Biochemist: This site on streptothricine-acetyl-transferase mixes acidic loops with exposed strand backbone and hydrophobic patches. How does a nanobody satisfy all three?

The target is: MITEMKAEHLKDIDKPSEPFEVIGKIIPRYENENWTFTELLYEAPYLKSYQDEEDEEDEEADCLEYIDNTDKIIYLYYQDDKCVGKVKLRKNWNRYAYIEDIAVCKDFRGQGIGSALINISIEWAKHKNLHGLMLETQDNNLIACKFYHNCGFKIGSVDTMLYANFENNFEKAVFWYLRF

The starting binder is: EVQLLESGGGLVQPGGSLRLSCAASGFTFSDYAMSWVRQAPGKGPEWVSGIFRGGRITYYADSVQGRFTISRDNSKNTLYLQMNSLRAEDTAVYYCARLHEFKGAGGSYFYYPDSRGQGTLVTVSS

A model of the two together, with the target as the first chain:
Amino acid sequence: MITEMKAEHLKDIDKPSEPFEVIGKIIPRYENENWTFTELLYEAPYLKSYQDEEDEEDEEADCLEYIDNTDKIIYLYYQDDKCVGKVKLRKNWNRYAYIEDIAVCKDFRGQGIGSALINISIEWAKHKNLHGLMLETQDNNLIACKFYHNCGFKIGSVDTMLYANFENNFEKAVFWYLRF
Amino acid sequence: EVQLLESGGGLVQPGGSLRLSCAASGFTFSDYAMSWVRQAPGKGPEWVSGIFRGGRITYYADSVQGRFTISRDNSKNTLYLQMNSLRAEDTAVYYCARLHEFKGAGGSYFYYPDSRGQGTLVTVSS
């Protein structure tokens, strides 16, 4: 069951977020005014996480601004009284809805939960008179890239310099778009 | 010098359980994320599980999720893997591995194996 996040749901916001194995990347190519990609699998996968045990950030406090906000929203997916999925959205300056975060618990993948979260995001964006969905993910988030492709997203751009000054300079930023 | 010594492997029937241990020395154990990696005959290495420095964040491969539990005791410099509901496809040499960690841009953290032990053999057979 998908529900709009309210104050009573704040304790559940972190539950869908998990470390993941990086097994490969997409290789984007721009040719004839069209983006395509192929896949490269790594021989030696590594682990990636968007959280650390020593982080002191208060995600609940950061998420308060999404409650009853006309320009931002969080949807949560509950199954058997457990929060197993989330999507975090905002209106973007270019008249797309920006997916700031989307996650599904590992044990609940393959059940259409991710697609349901994309569908509610489309409904929210249309209700706000926006022209589509957009997001950024790294080329090495291979499973996520394939998920967006299968949901009908197309690559709009690749930024090879965004991470160039950091230790993760091997990552490229890939911007995905679903236009209405 | 980094030393990792795995133990607890053996022969077990399908559906059985084993508990692996890894004794660590030569480095500050509590400063490092740790992992279990396995290698079946004729196959490449496969991530099994990982655990962050304080033991609060863990990772499991899909193939073992719900059956295996990783844990650590930083006071004893020991990493554990509790393996339940074992299957024939779990047969492998299991390695304890230390993870090199670095922080990237965008709030991301990256974990790579940089040391491992000699391994302990687990055989699941009827």

Structural biologist: Every structure and outcome here is computed, not measured. Numbering runs sequentially along each chain, without an antibody scheme. All swaps are in the binder, and each mutant is compared with the parent sequence, the best so far.

Biochemist: With p.Ser108Leu and p.Tyr111Val in CDR3, does the binder hold on any differently?

Structural biologist: Yes, it is predicted to lose much of its hold. Ser108 rests against target Tyr50, while Tyr111 pairs backbones with target Leu47 and hydrogen-bonds to target Asp52. The mutant has no reliable placement, and neither swap can be singled out.

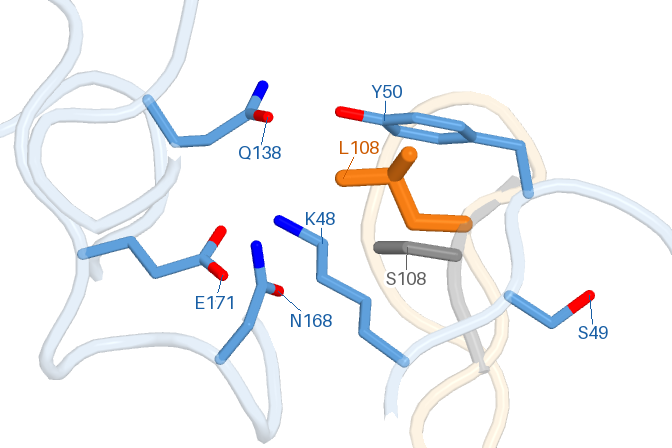
The p.Ser108Leu swap, old side chain gray and new orange, with target residues including Tyr50 in blue. Only one of the repeated predictions is pictured each time, with dashes for its possible hydrogen bonds; a bond that most other predictions lack is treated as absent in the text.

Biochemist: What is the effect of p.Gly104Tyr with p.Tyr111Phe?

Structural biologist: Strongly negative, in the prediction. Gly104, which grazes target Asn168, gains a bulky ring, and position 111 loses its hydroxyl. Either might matter, but no dependable complex emerges to tell us.

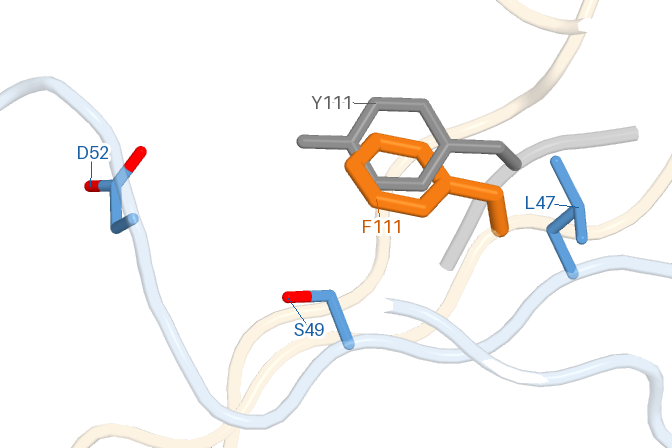
The p.Tyr111Phe swap near target Leu47, Ser49 and Asp52.

Biochemist: Might p.Gly106Arg, also in CDR3, bind more poorly?

Structural biologist: No, it is expected to bind better. Glycine only brushes target Tyr50, whereas arginine reaches target Glu136 to form a salt bridge, the likely source of the gain. This becomes the parent sequence.

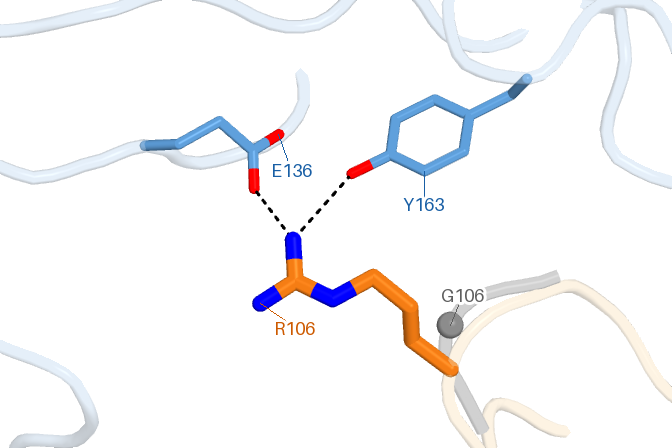
The p.Gly106Arg swap with target Glu136 and Tyr163.

Biochemist: Would p.Phe52Ile in CDR2 make binding weaker or stronger?

Structural biologist: Far weaker, as modelled. Phenylalanine lies against target Pro19, Ser49 and Glu53; isoleucine keeps only the last, and neighbouring Arg53 loses its backbone hydrogen bond to that glutamate. Apparently the broad ring matters beyond simple hydrophobicity.

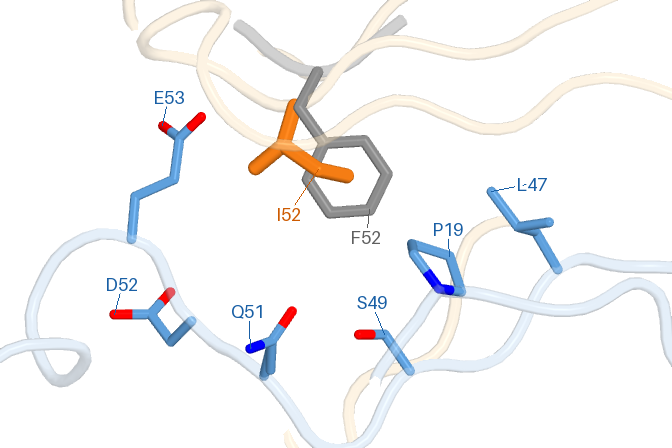
The p.Phe52Ile swap with target Pro19, Ser49 and Glu53.

Biochemist: Do p.Arg53Lys, p.Tyr59Arg, p.Phe102Tyr and p.Tyr109Val together enhance binding?

Structural biologist: No, predicted binding falls sharply. In the parent sequence, Arg53 and Tyr109 contact target Asp52, Tyr59 covers the patch around target Phe20, and Phe102 meets the target's Glu167 loop. The mutant finds no convincing fit, leaving the cause unresolved.

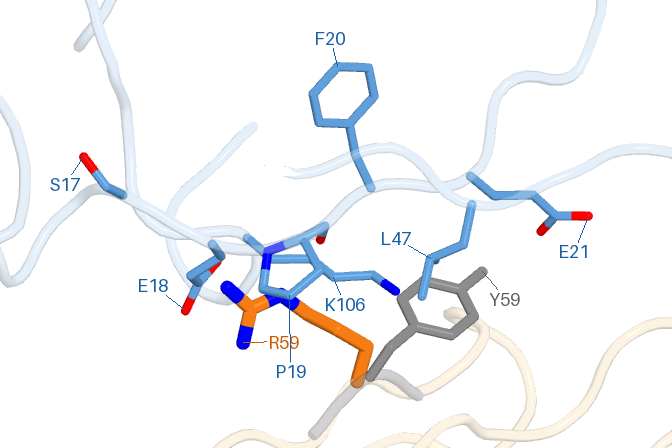
The p.Tyr59Arg swap, overlaid on the earlier pose, with target Pro19, Phe20 and Glu21.

Biochemist: Would you expect p.Arg106Val to help engagement?

Structural biologist: No, it is expected to hinder it. Short, uncharged valine loses the bridge to target Glu136 and merely skims target Tyr50 and Tyr163. Like the glycine comparison, this suggests the charge pair matters.

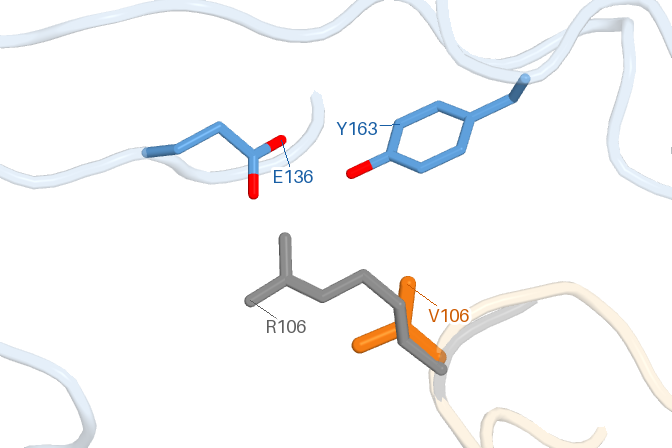
The p.Arg106Val swap with target Glu136 and Tyr163.

Biochemist: With p.Phe110Val and p.Tyr112Arg in CDR3, does the hold change?

Structural biologist: Yes, the modelled hold improves, and both swaps join the parent sequence. Val110 keeps target Tyr46, Lys48 and Asn168 but gives up target Phe170 and Glu171, while position 112 stays against target Tyr46. Binder Lys103 gains backbone hydrogen bonds to target Glu167 and Asn168, so perhaps the loop settles better, though neither swap alone can take credit.

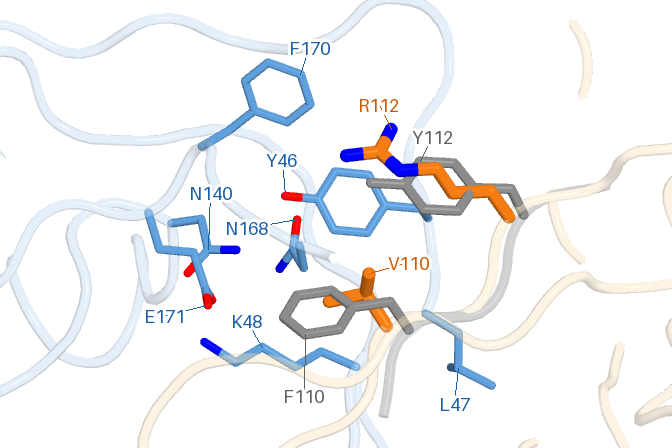
The p.Phe110Val and p.Tyr112Arg swaps with target Tyr46, Lys48 and Asn168.

Biochemist: What is the effect of p.Arg53Gly, p.Phe102Ile, p.Ala105Arg and p.Tyr109Ser?

Structural biologist: Very negative, by prediction. Position 53 loses a salt bridge, here to target Glu54; 102 leaves target Asn168, 105 leaves target Gln138, and 109 leaves target Asp52. Binder Lys103 loses its backbone pairing too. A new bridge from binder Arg56 to target Glu56 apparently cannot compensate.

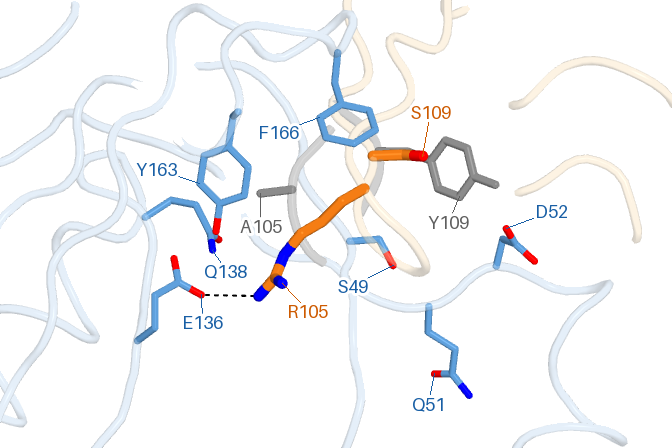
The p.Ala105Arg and p.Tyr109Ser swaps with target Ser49, Asp52 and Tyr163.

Biochemist: Might p.Gly54Asn with p.Ser108Asn bind more poorly?

Structural biologist: Yes, much poorer binding is expected. The asparagines keep the old contacts and add hydrogen bonds to target Glu53 and Glu171, respectively. However, binder Phe102 and Lys103 lose contacts with target Asn168, so the additions may come at the cost of CDR3's fit.

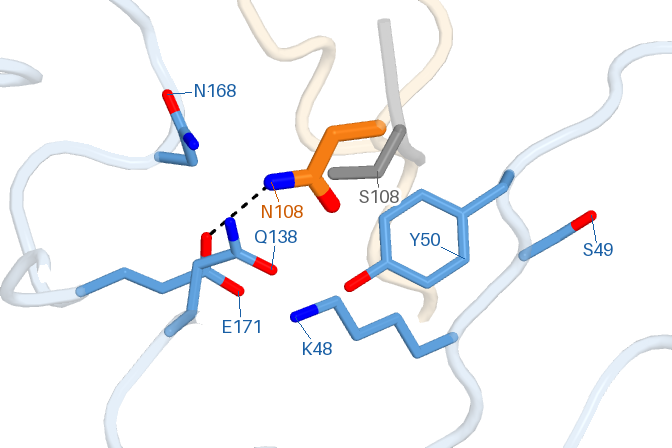
The p.Ser108Asn swap with target Tyr50, Asn168 and Glu171.

Biochemist: Would p.Arg56Tyr in CDR2 be weaker or stronger?

Structural biologist: Probably neither; predicted binding is roughly equal, so arginine stays. Tyrosine loses a side-chain hydrogen bond to target Glu53 but retains the packing and backbone bond, which may be what counts.

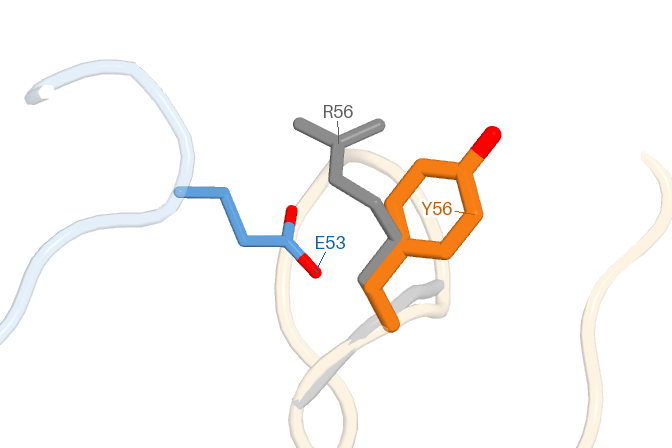
The p.Arg56Tyr swap beside target Glu53.

Biochemist: Do p.Arg53Tyr, p.Lys103Asn, p.Gly104Tyr and p.Arg106Gly enhance binding?

Structural biologist: No, computed binding drops steeply, with no trustworthy pose. Three positive charges disappear, including the partners of target Glu54 and Glu136, plausibly a poor trade on an acidic surface. Tyrosine at 104 is again a suspect, though never tested alone.

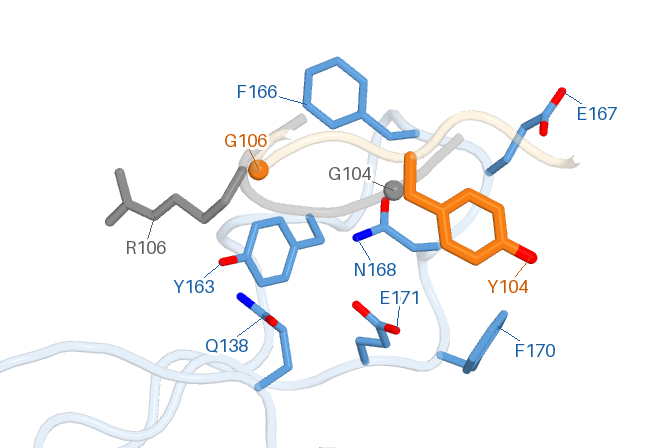
The p.Gly104Tyr and p.Arg106Gly swaps with target Tyr163, Phe166 and Asn168.

Biochemist: Would you expect p.Lys103Arg to help?

Structural biologist: No, modelled engagement seems unaffected, and the parent sequence stands. Both residues bond to target Glu167 and Asn168 through their backbone, which probably explains the tolerance.

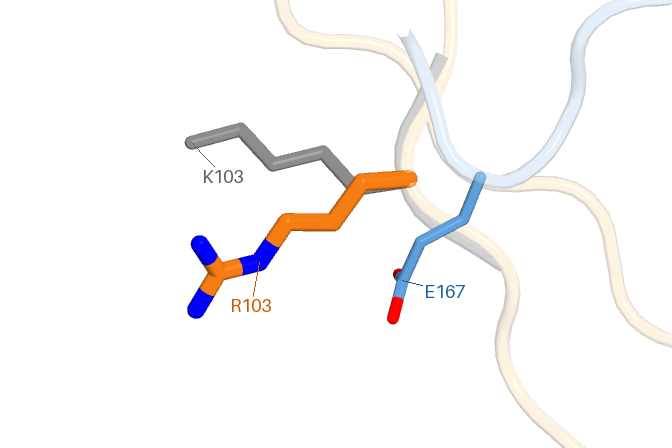
The p.Lys103Arg swap beside target Glu167.

Biochemist: With p.Arg56His and p.Tyr59Glu in CDR2, is the hold any different?

Structural biologist: Yes, it is predicted to loosen greatly. His56 keeps the same contacts as the tolerated tyrosine, so suspicion falls on position 59. Glutamate there bridges to target Lys106 and still touches target Pro19, but abandons target Phe20, Glu21 and Leu47. The binder's framework Trp47 also loses contacts.

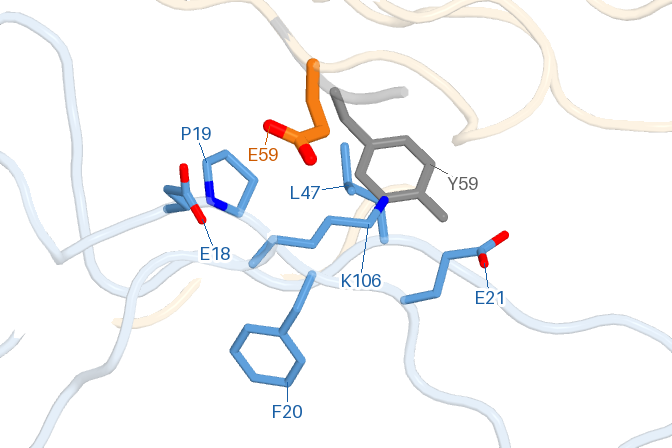
The p.Tyr59Glu swap with target Pro19, Glu21 and Lys106.

Biochemist: What is the effect of p.Phe52Gly?

Structural biologist: Negative, as computed. Packing against target Pro19 and Ser49 vanishes, and target Glu53 is scarcely touched, again implicating the ring. The contacts do not explain why isoleucine costs more in its earlier parent sequence.

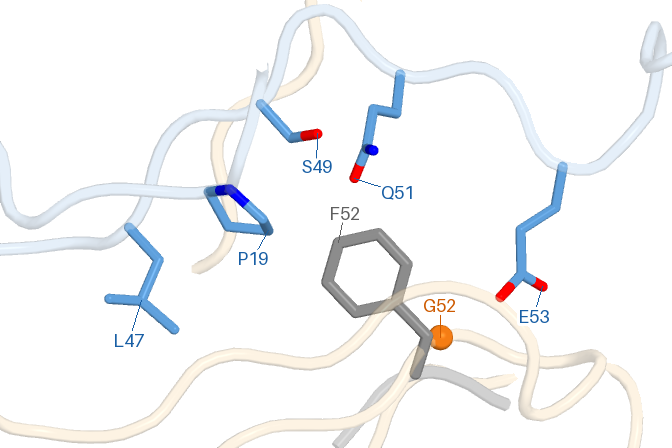
The p.Phe52Gly swap with target Pro19, Ser49 and Glu53.

Biochemist: Might p.Phe102Arg with p.Gly107Ile in CDR3 bind more poorly?

Structural biologist: Yes, far poorer binding is expected. Phe102 normally leans on target Glu167 and Asn168, and Gly107 brushes target Tyr50. Lost ring packing or a stiffer loop could be responsible, but the mutant's placement is too uncertain to say.

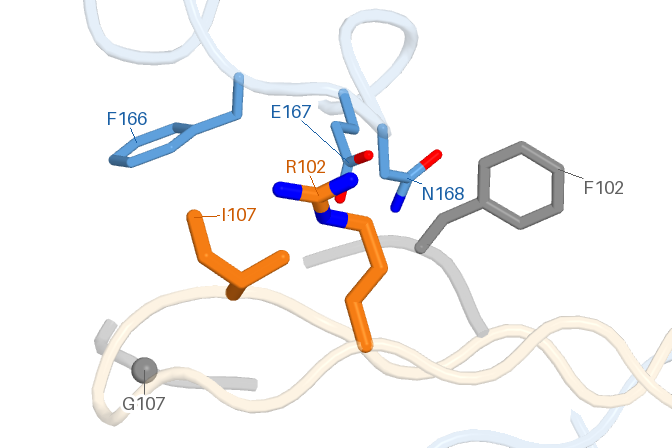
The p.Phe102Arg and p.Gly107Ile swaps, overlaid on the earlier pose, with target Phe166, Glu167 and Asn168.

Biochemist: Would p.Gly54Leu, p.His100Leu, p.Lys103Arg and p.Ala105Gly make binding weaker or stronger?

Structural biologist: Stronger, by prediction, and all four are kept. Leu54 adds packing to its backbone bond with target Glu53. Position 100 has no lasting target contact before or after, and 103 retains its backbone bonds. Gly105 gives up packing on target Gln138 and Tyr163 and a bond to target Glu171. Leu54 may contribute, but the contacts do not settle the cause.

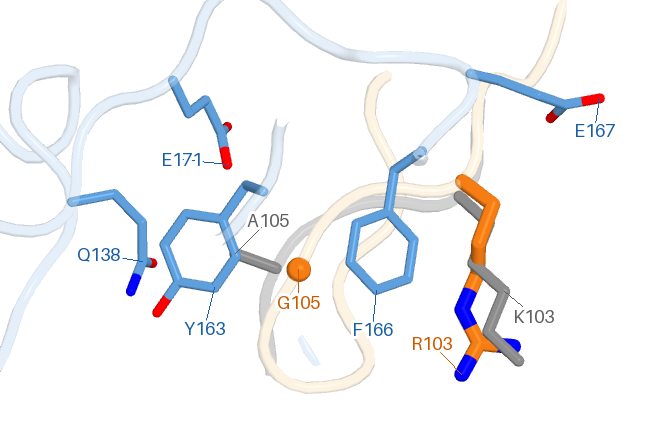
The p.Lys103Arg and p.Ala105Gly swaps with target Gln138, Tyr163 and Glu167.

Biochemist: Which design is best overall?

Structural biologist: That mutant, predicted to bind far better than the starting binder: EVQLLESGGGLVQPGGSLRLSCAASGFTFSDYAMSWVRQAPGKGPEWVSGIFRLGRITYYADSVQGRFTISRDNSKNTLYLQMNSLRAEDTAVYYCARLLEFRGGRGSYVYRPDSRGQGTLVTVSS

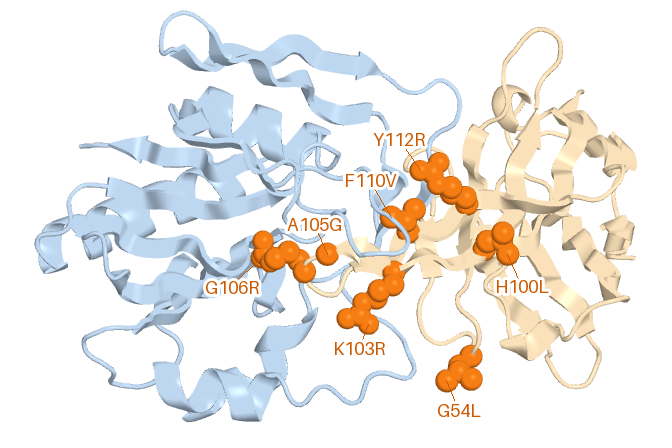
The final complex, target pale blue and binder pale orange, with side chains that differ from the start as orange spheres.

Biochemist: So what does this target want?

Structural biologist: The predictions favor aromatic rings at binder positions 52 and 59, over the patch around target Pro19, and arginine at 106 to meet target Glu136. They retain backbone hydrogen bonds from CDR2 to target Glu53, from Tyr109 and Tyr111 to target Ser49 and Leu47, and from position 103 to target Glu167 and Asn168. Val110 and Arg112 are favored as a pair, and Leu54, Leu100, Arg103 and Gly105 as a set, while 56 and 103 tolerate some variation.

They argue against removing those rings or the charge at 106. Less certainly, since the evidence comes from combined swaps, they discourage bulk at Gly104 and Gly107 and replacing Arg53, Phe102, Ser108, Tyr109 or Tyr111.